Client: My antibody Fv is aimed at a bacterial ubiquitin-like domain-containing protein. How does it sit?

Target: MGKVRVTIMDTTGSKSQEASLPDDAPVRRIVAKLVQMMSLPTTGPDGQPMSYKFHHKASGTQLTDEQTLADANVQDGDVLRLQPEITAGRAIG

Starting design: VH: QVQLVQSGAEVKKPGASVKVSCKASGYTFTDYFMNWVRQAPRQGLEWMGMINPKSGNTRYAQKFKDRVTMTRDTSTSTVYMELSSLRSEDTAVYYCARSGVDMENPAMEYWGQGTLVTVSS VL: DIVMTQTPLSLSVTPGQPASISCRSSESLVDDLGYTDLYWYLHKPGQPPQLLIYLVSNRFSGVPDRFSGSGSGTDFTLKISRVEAEDVGVYYCMQNGQDPYTFGGGTKVEIK

Predicted structure:
């Protein structure tokens, strides 16, 4: 439907990238596409799976995987921080 | 207006290396990715890889991974592609092409003029 | 690698007549966001390739409306409703949903 232009920042705040993102797609799908496009690592230092979450700076909230940027009221010019998280669960093997 | 200006034609012998430059202007250099695509005589287009100028991170097509190096100089808004251990089948026109993190238009939308690299003994 | 197969290999078209170019991919081009990552480029003699169509059917800025794209999944078509002399060149489909990005073999369009 529409799109929103944001600044994507890493956890250190020292690297940023302008991006134009769909406002009507689930965050998990946006993040998956960004990981591919930005060549971000998908495994942590121990070889454990690693994923990313968006933190919306203006609202101070972490976005859930199923919400859209429109749901979160993300506006043009907002900052989304890509926060790596080790996929805790799993340790099945 | 977006411009990508590449270095001039090169003639090389087998086993040598070539480094092609692509100078960008008319936009914020670090906001867009730079791709390299080549075309051998009477053949189609072949993607070689890309660089994110902001971070320096690269992705290479597996075919070229052991022989290609892409770098950039943010102070001159220039990307470089170096191909080593040249063979006659590397004779081609090499293009730089800009793409972005616009998920509704992530295409290679602006291309350089091309650089002919000829590899002959 | 995703193989992109174009037909025909060449077309000779009377000016003002329509042209149709087919592109087939070896696997679906639908990505995680539901976009279909199929693009069309025109490579005119003496010029770099130029983007015509992005994401199957969207004309890039400045592309005349006589160009249209369609298709889904693995089968795609570029149509030129009235071929003009400036449309001469080689047309390529391309996918960028998976690395490496791959192009079709090209379709040469000529005026007869």

Consultant: Heavy Met103 lies among target Leu21, Pro22, Ile30, Lys33, Leu34 and Met37, its backbone hydrogen-bonded to target Ser20. Heavy Val101 and Phe33 pack nearby, while light Asp31 and Asp37 form salt bridges with target Lys33. Numbering is sequential along each chain. All structures and binding changes here are computed predictions, not observations.

Client: What about light Asn96 to Asp, Gly97 to Ala and Asp99 to Lys?

Consultant: That trial is predicted to bind worse. All three original residues only graze target Gln36. The variant has no reliable pose, so the contacts leave the loss unexplained.

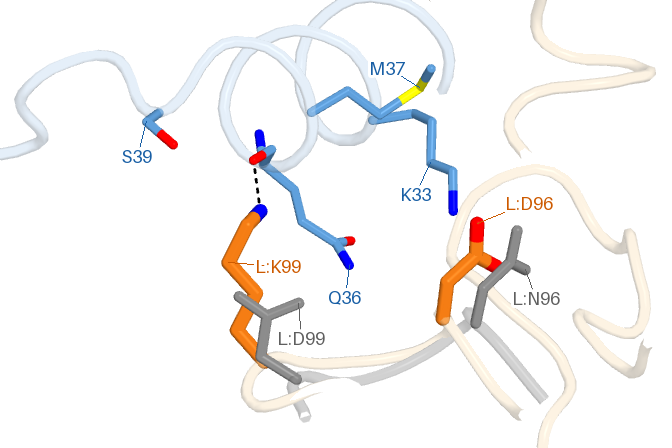
Light Asp99 to Lys and Asn96 to Asp near target Gln36, with old side chains gray, new ones orange and target residues blue. In every panel, a dashed line is a polar contact in that particular model; some don't hold up in repeat predictions, and the text doesn't count them.

Client: And heavy Lys54 to Arg and Val101 to Tyr, with light Asp99 to Glu?

Consultant: The predicted effect is negative. Heavy Lys54 hydrogen-bonds to the target Ser16 backbone, and heavy Val101 rests against target Gln17, Ala19 and Met37. Tyrosine may be too bulky there, but the new contacts are uncertain and no edit is isolated.

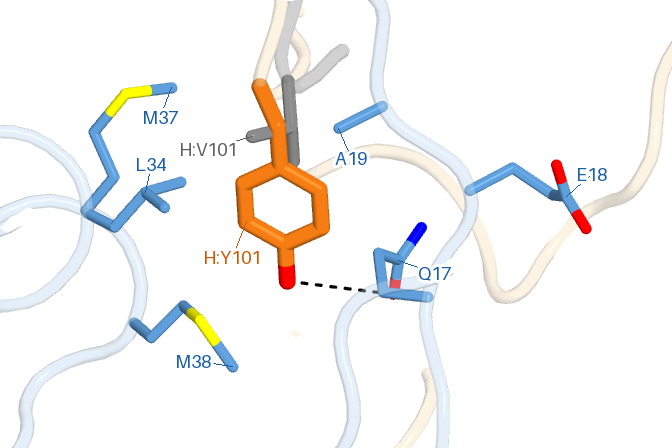
Heavy Val101 to Tyr near target Gln17, Ala19 and Met37.

Client: Heavy Thr58 to Leu and Pro106 to Leu, with light Asp37 to Trp?

Consultant: These are predicted to be harmful. Both heavy positions hardly reach the target, whereas light Asp37 pairs with target Lys33. Tryptophan cannot keep that salt bridge, a plausible cost, though its placement is unresolved.

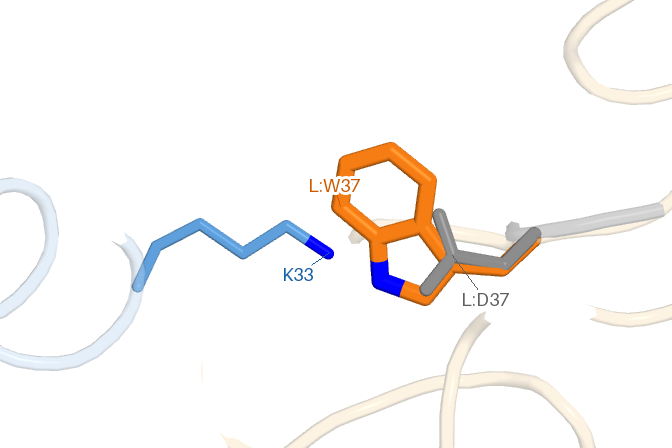
Light Asp37 to Trp beside target Lys33, overlaid on the earlier pose.

Client: How about heavy Asp102 to Pro, with light Asp32 to Thr and Tyr35 to Trp?

Consultant: By the model, this variant is less likely to bind. Originally, the light Asp32 backbone hydrogen-bonds to target Arg29, and the other two residues skim the surface. Proline might distort heavy CDR3, but there is no dependable structure to check.

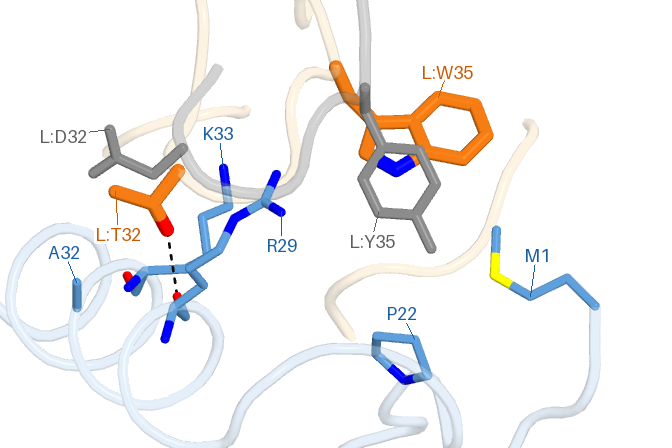
Light Asp32 to Thr and Tyr35 to Trp near target Pro22 and Arg29.

Client: Heavy Val101 to Leu alone?

Consultant: It is predicted to bind far better and becomes the baseline. Leucine keeps valine's contacts, reaches target Leu34 and Met38, and gains a backbone hydrogen bond with target Ser20. The longer aliphatic side chain seems to fill this hydrophobic patch more fully in this design.

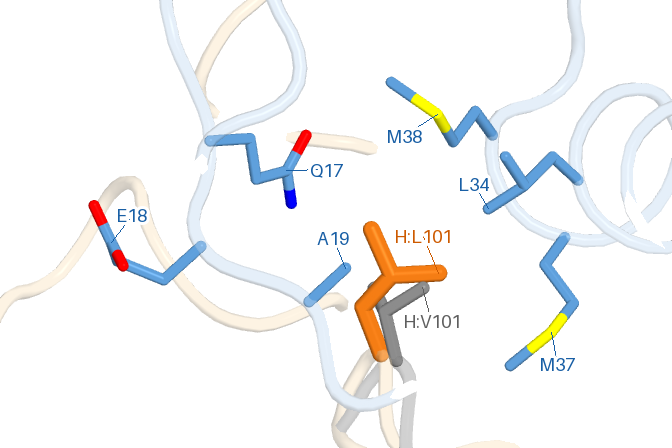
Heavy Val101 to Leu near target Ala19, Leu34, Met37 and Met38.

Client: Light Leu33 to Ile?

Consultant: The edit is predicted to be harmless, with no clear gain, so the baseline keeps leucine. Isoleucine still meets target Arg29 and Lys33 but leaves Ile30, and heavy Arg59 loses a hydrogen bond to target Ser39. Those losses appear tolerable.

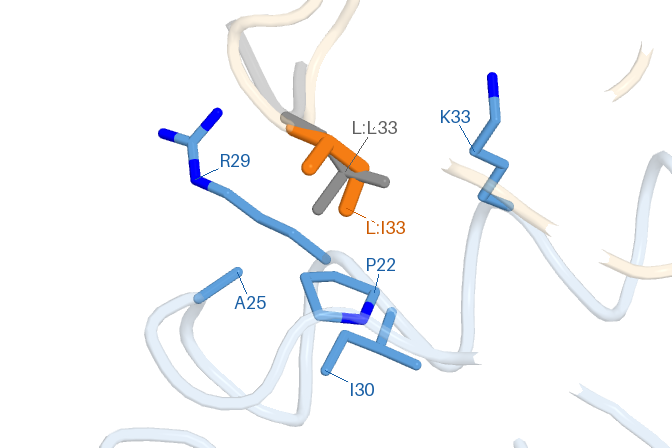
Light Leu33 to Ile near target Arg29, Ile30 and Lys33.

Client: Heavy Leu101 to Ser and Glu104 to Gln?

Consultant: The pair is computed to be strongly unfavorable. Heavy Glu104 only brushes target Met1 and Lys3, while heavy Leu101 packs extensively. Small, polar serine probably gives up that packing, although the variant cannot be placed reliably.

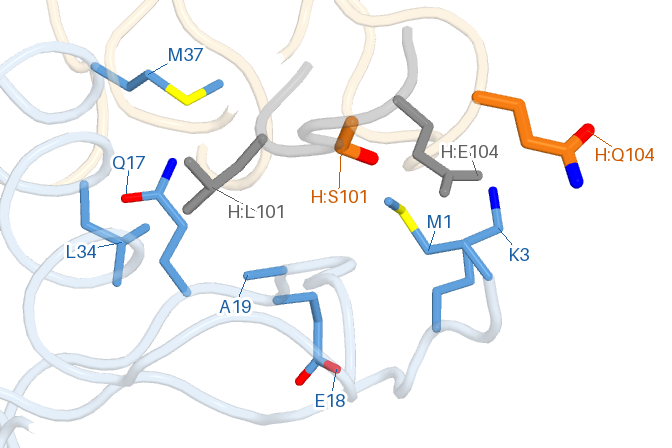
Heavy Leu101 to Ser and Glu104 to Gln near target Lys3, Ala19 and Met37, overlaid on the earlier pose.

Client: What does heavy Asp102 to Ile do?

Consultant: It is predicted to bind far worse. The aspartate lies against target Ser20, and isoleucine's contacts are uncertain. A small polar residue may support the loop between heavy Leu101 and Met103 in a way that a branched hydrophobic one cannot.

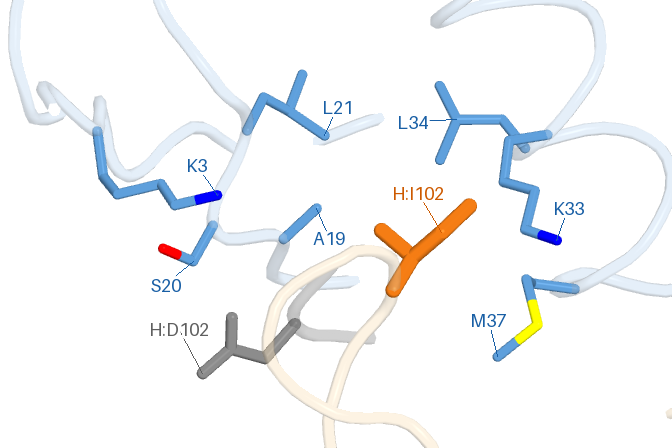
Heavy Asp102 to Ile near target Ser20 and Met37.

Client: Heavy Phe33 to Tyr, Lys54 to Tyr and Leu101 to Phe?

Consultant: The predicted effect is strongly negative. In the baseline, heavy Phe33 and Leu101 share target Met37 and Met38, and heavy Lys54 runs along target Lys15 to Gln17. Larger aromatic groups may crowd this area, but no trustworthy pose confirms it.

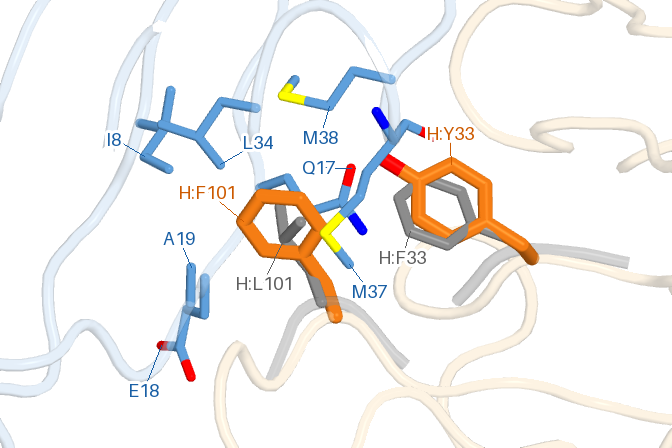
Heavy Leu101 to Phe and Phe33 to Tyr near target Met37 and Met38.

Client: Heavy Asp31 to Asn and Phe33 to Leu?

Consultant: This pair is computed to be favorable, and both join the baseline. Heavy residue 31 trades a backbone hydrogen bond to target Gln17 for packing against Glu18, where a neutral amide may suit better than an acid. Heavy Leu33 retains only target Met37.

Heavy Thr30 and Asn52 gain hydrogen bonds to target Gln17 and Met38, respectively. Heavy Lys54 and Arg59 lose theirs to target Ser16 and Ser39, and heavy Leu101 leaves target Leu34. Neither edit can take sole credit.

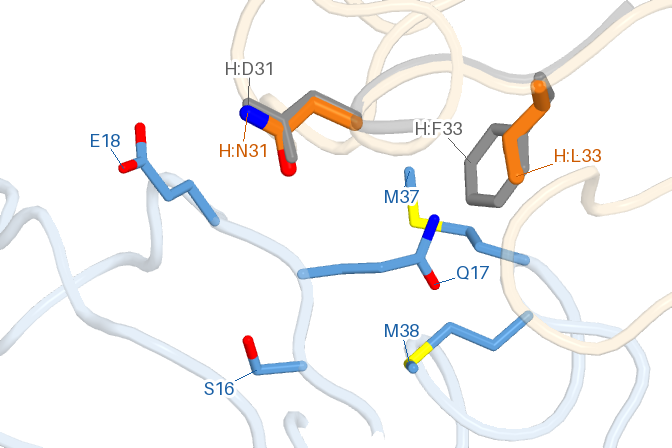
Heavy Asp31 to Asn and Phe33 to Leu near target Gln17, Glu18 and Met37.

Client: Heavy Asn31 to His, Asn57 to His and Glu104 to Tyr?

Consultant: Together they are predicted to be very harmful. Heavy Asn31 touches target Glu18, heavy Asn57 hydrogen-bonds to the target Ser39 backbone, and heavy Glu104 is peripheral. Rings may fit poorly where the compact amides sit, though the new arrangement is unknown.

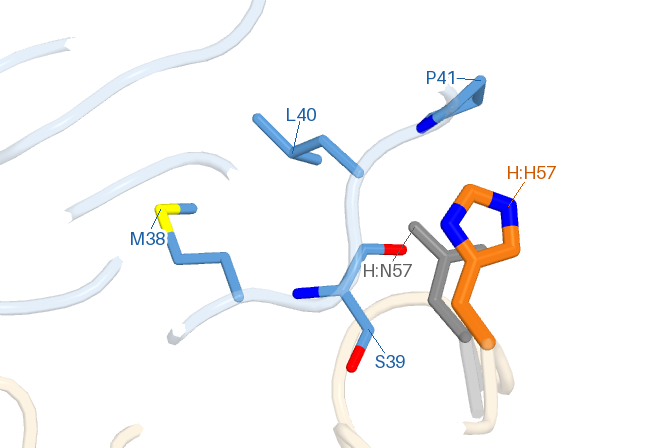
Heavy Asn57 to His near target Met38 and Ser39.

Client: Heavy Lys54 to Asn and Leu101 to Val, with light Gly97 to Leu?

Consultant: This variant is more likely to bind, by the model, and becomes the baseline. Heavy Asn54 restores the hydrogen bond to the target Ser16 backbone and removes a positive charge beside target Lys15, which may help. Heavy Val101 keeps leucine's contacts except target Met37, and light Leu97 merely grazes target Gln36.

Elsewhere, light Asp37 regains its salt bridge and heavy Glu104 meets target Lys3. However, heavy Leu33 and light Tyr35 lose packing, and heavy Arg72 nears the like-charged target Lys15. The gain belongs to the combination and does not show that valine beats leucine.

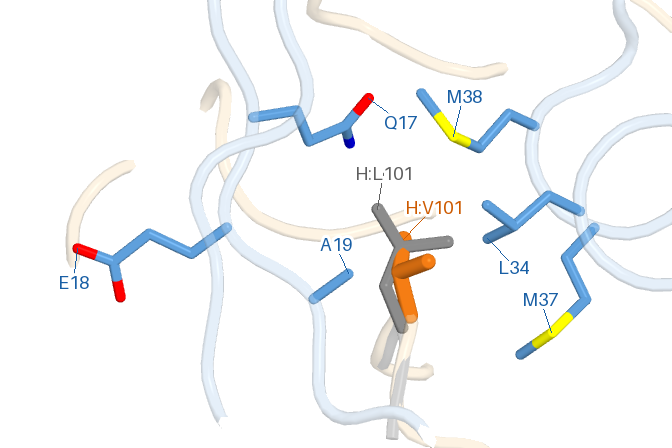
Heavy Leu101 to Val near target Ala19, Met37 and Met38.

Client: Heavy Val101 to Asn with light Asp31 to Phe?

Consultant: Binding is predicted to be far worse. The edits put a polar amide at a hydrophobic contact and remove a salt-bridge partner of target Lys33. Either could matter, and no reliable pose separates them.

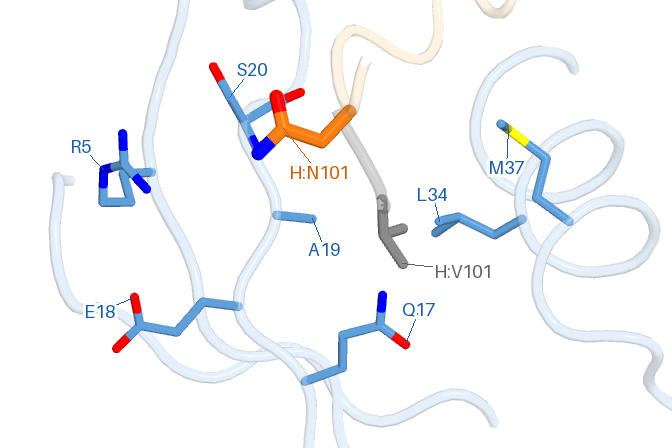
Heavy Val101 to Asn near target Gln17, Ala19 and Ser20.

Client: Heavy Tyr32 to Ile and Thr58 to Asn, with light Tyr101 to Trp?

Consultant: That trial is computed to be strongly unfavorable. Heavy residue 32 still skims target Gln17, while the other two lose their faint contacts. Heavy Arg59 and Val101 lose packing against target Gln36 and Gln17, respectively, although heavy Asn31 and Asn54 gain contacts. These shifts do not readily explain so large a drop.

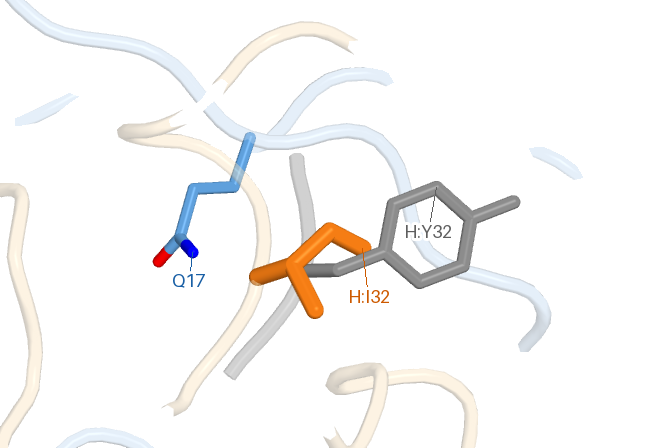
Heavy Tyr32 to Ile beside target Gln17.

Client: Heavy Asn54 to Tyr?

Consultant: It is predicted to bind worse. Tyrosine swaps the hydrogen bond to the target Ser16 backbone for one to the Asp10 backbone, and spreads over target Lys15, Ser16, Gln17 and Met38. Heavy Arg59 loses packing against target Gln36. The broader contact apparently fails to replace asparagine's compact fit.

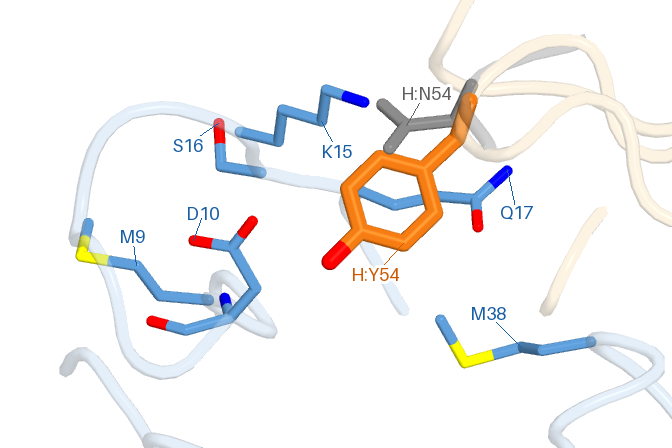
Heavy Asn54 to Tyr near target Asp10, Lys15 and Ser16.

Client: Which design ranks best overall?

Consultant: The one carrying heavy Asp31 to Asn, Phe33 to Leu and Lys54 to Asn, plus light Gly97 to Leu, with heavy Val101 as at the start. It is predicted to bind far better than the starting design, with a confidently modelled interface.

Final design: VH: QVQLVQSGAEVKKPGASVKVSCKASGYTFTNYLMNWVRQAPRQGLEWMGMINPNSGNTRYAQKFKDRVTMTRDTSTSTVYMELSSLRSEDTAVYYCARSGVDMENPAMEYWGQGTLVTVSS VL: DIVMTQTPLSLSVTPGQPASISCRSSESLVDDLGYTDLYWYLHKPGQPPQLLIYLVSNRFSGVPDRFSGSGSGTDFTLKISRVEAEDVGVYYCMQNLQDPYTFGGGTKVEIK

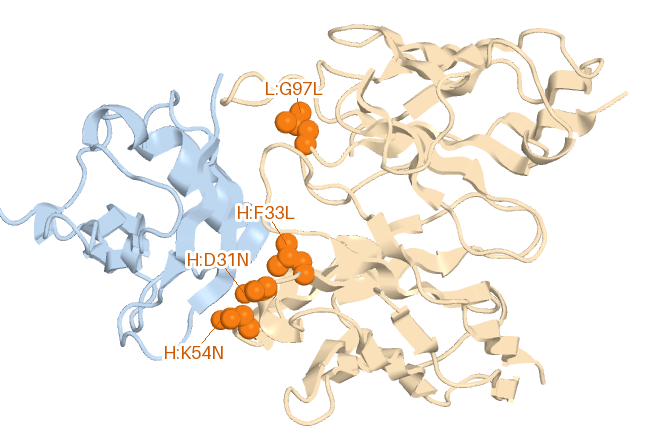
The final complex, with the target pale blue, the binder pale orange and side chains that differ from the start as orange spheres.

Client: So what does this target want from a binder?

Consultant: The predictions favor a hydrophobic center, with heavy Met103 and either valine or leucine at heavy 101, both backbone-bonded to target Ser20, and heavy Asp102 kept between them. Around it, they favor compact asparagines at heavy 31, 52, 54 and 57 that hydrogen-bond to the target backbone. Along the target helix, the best design keeps heavy Arg59, an aliphatic residue at light 33, and light Asp31 and Asp37 facing target Lys33.

The predictions disfavor isoleucine at heavy 102 and tyrosine at heavy 54. Polar or aromatic residues at heavy 101, and aromatics replacing those light-chain aspartates, also look best avoided, though that evidence comes only from combined edits.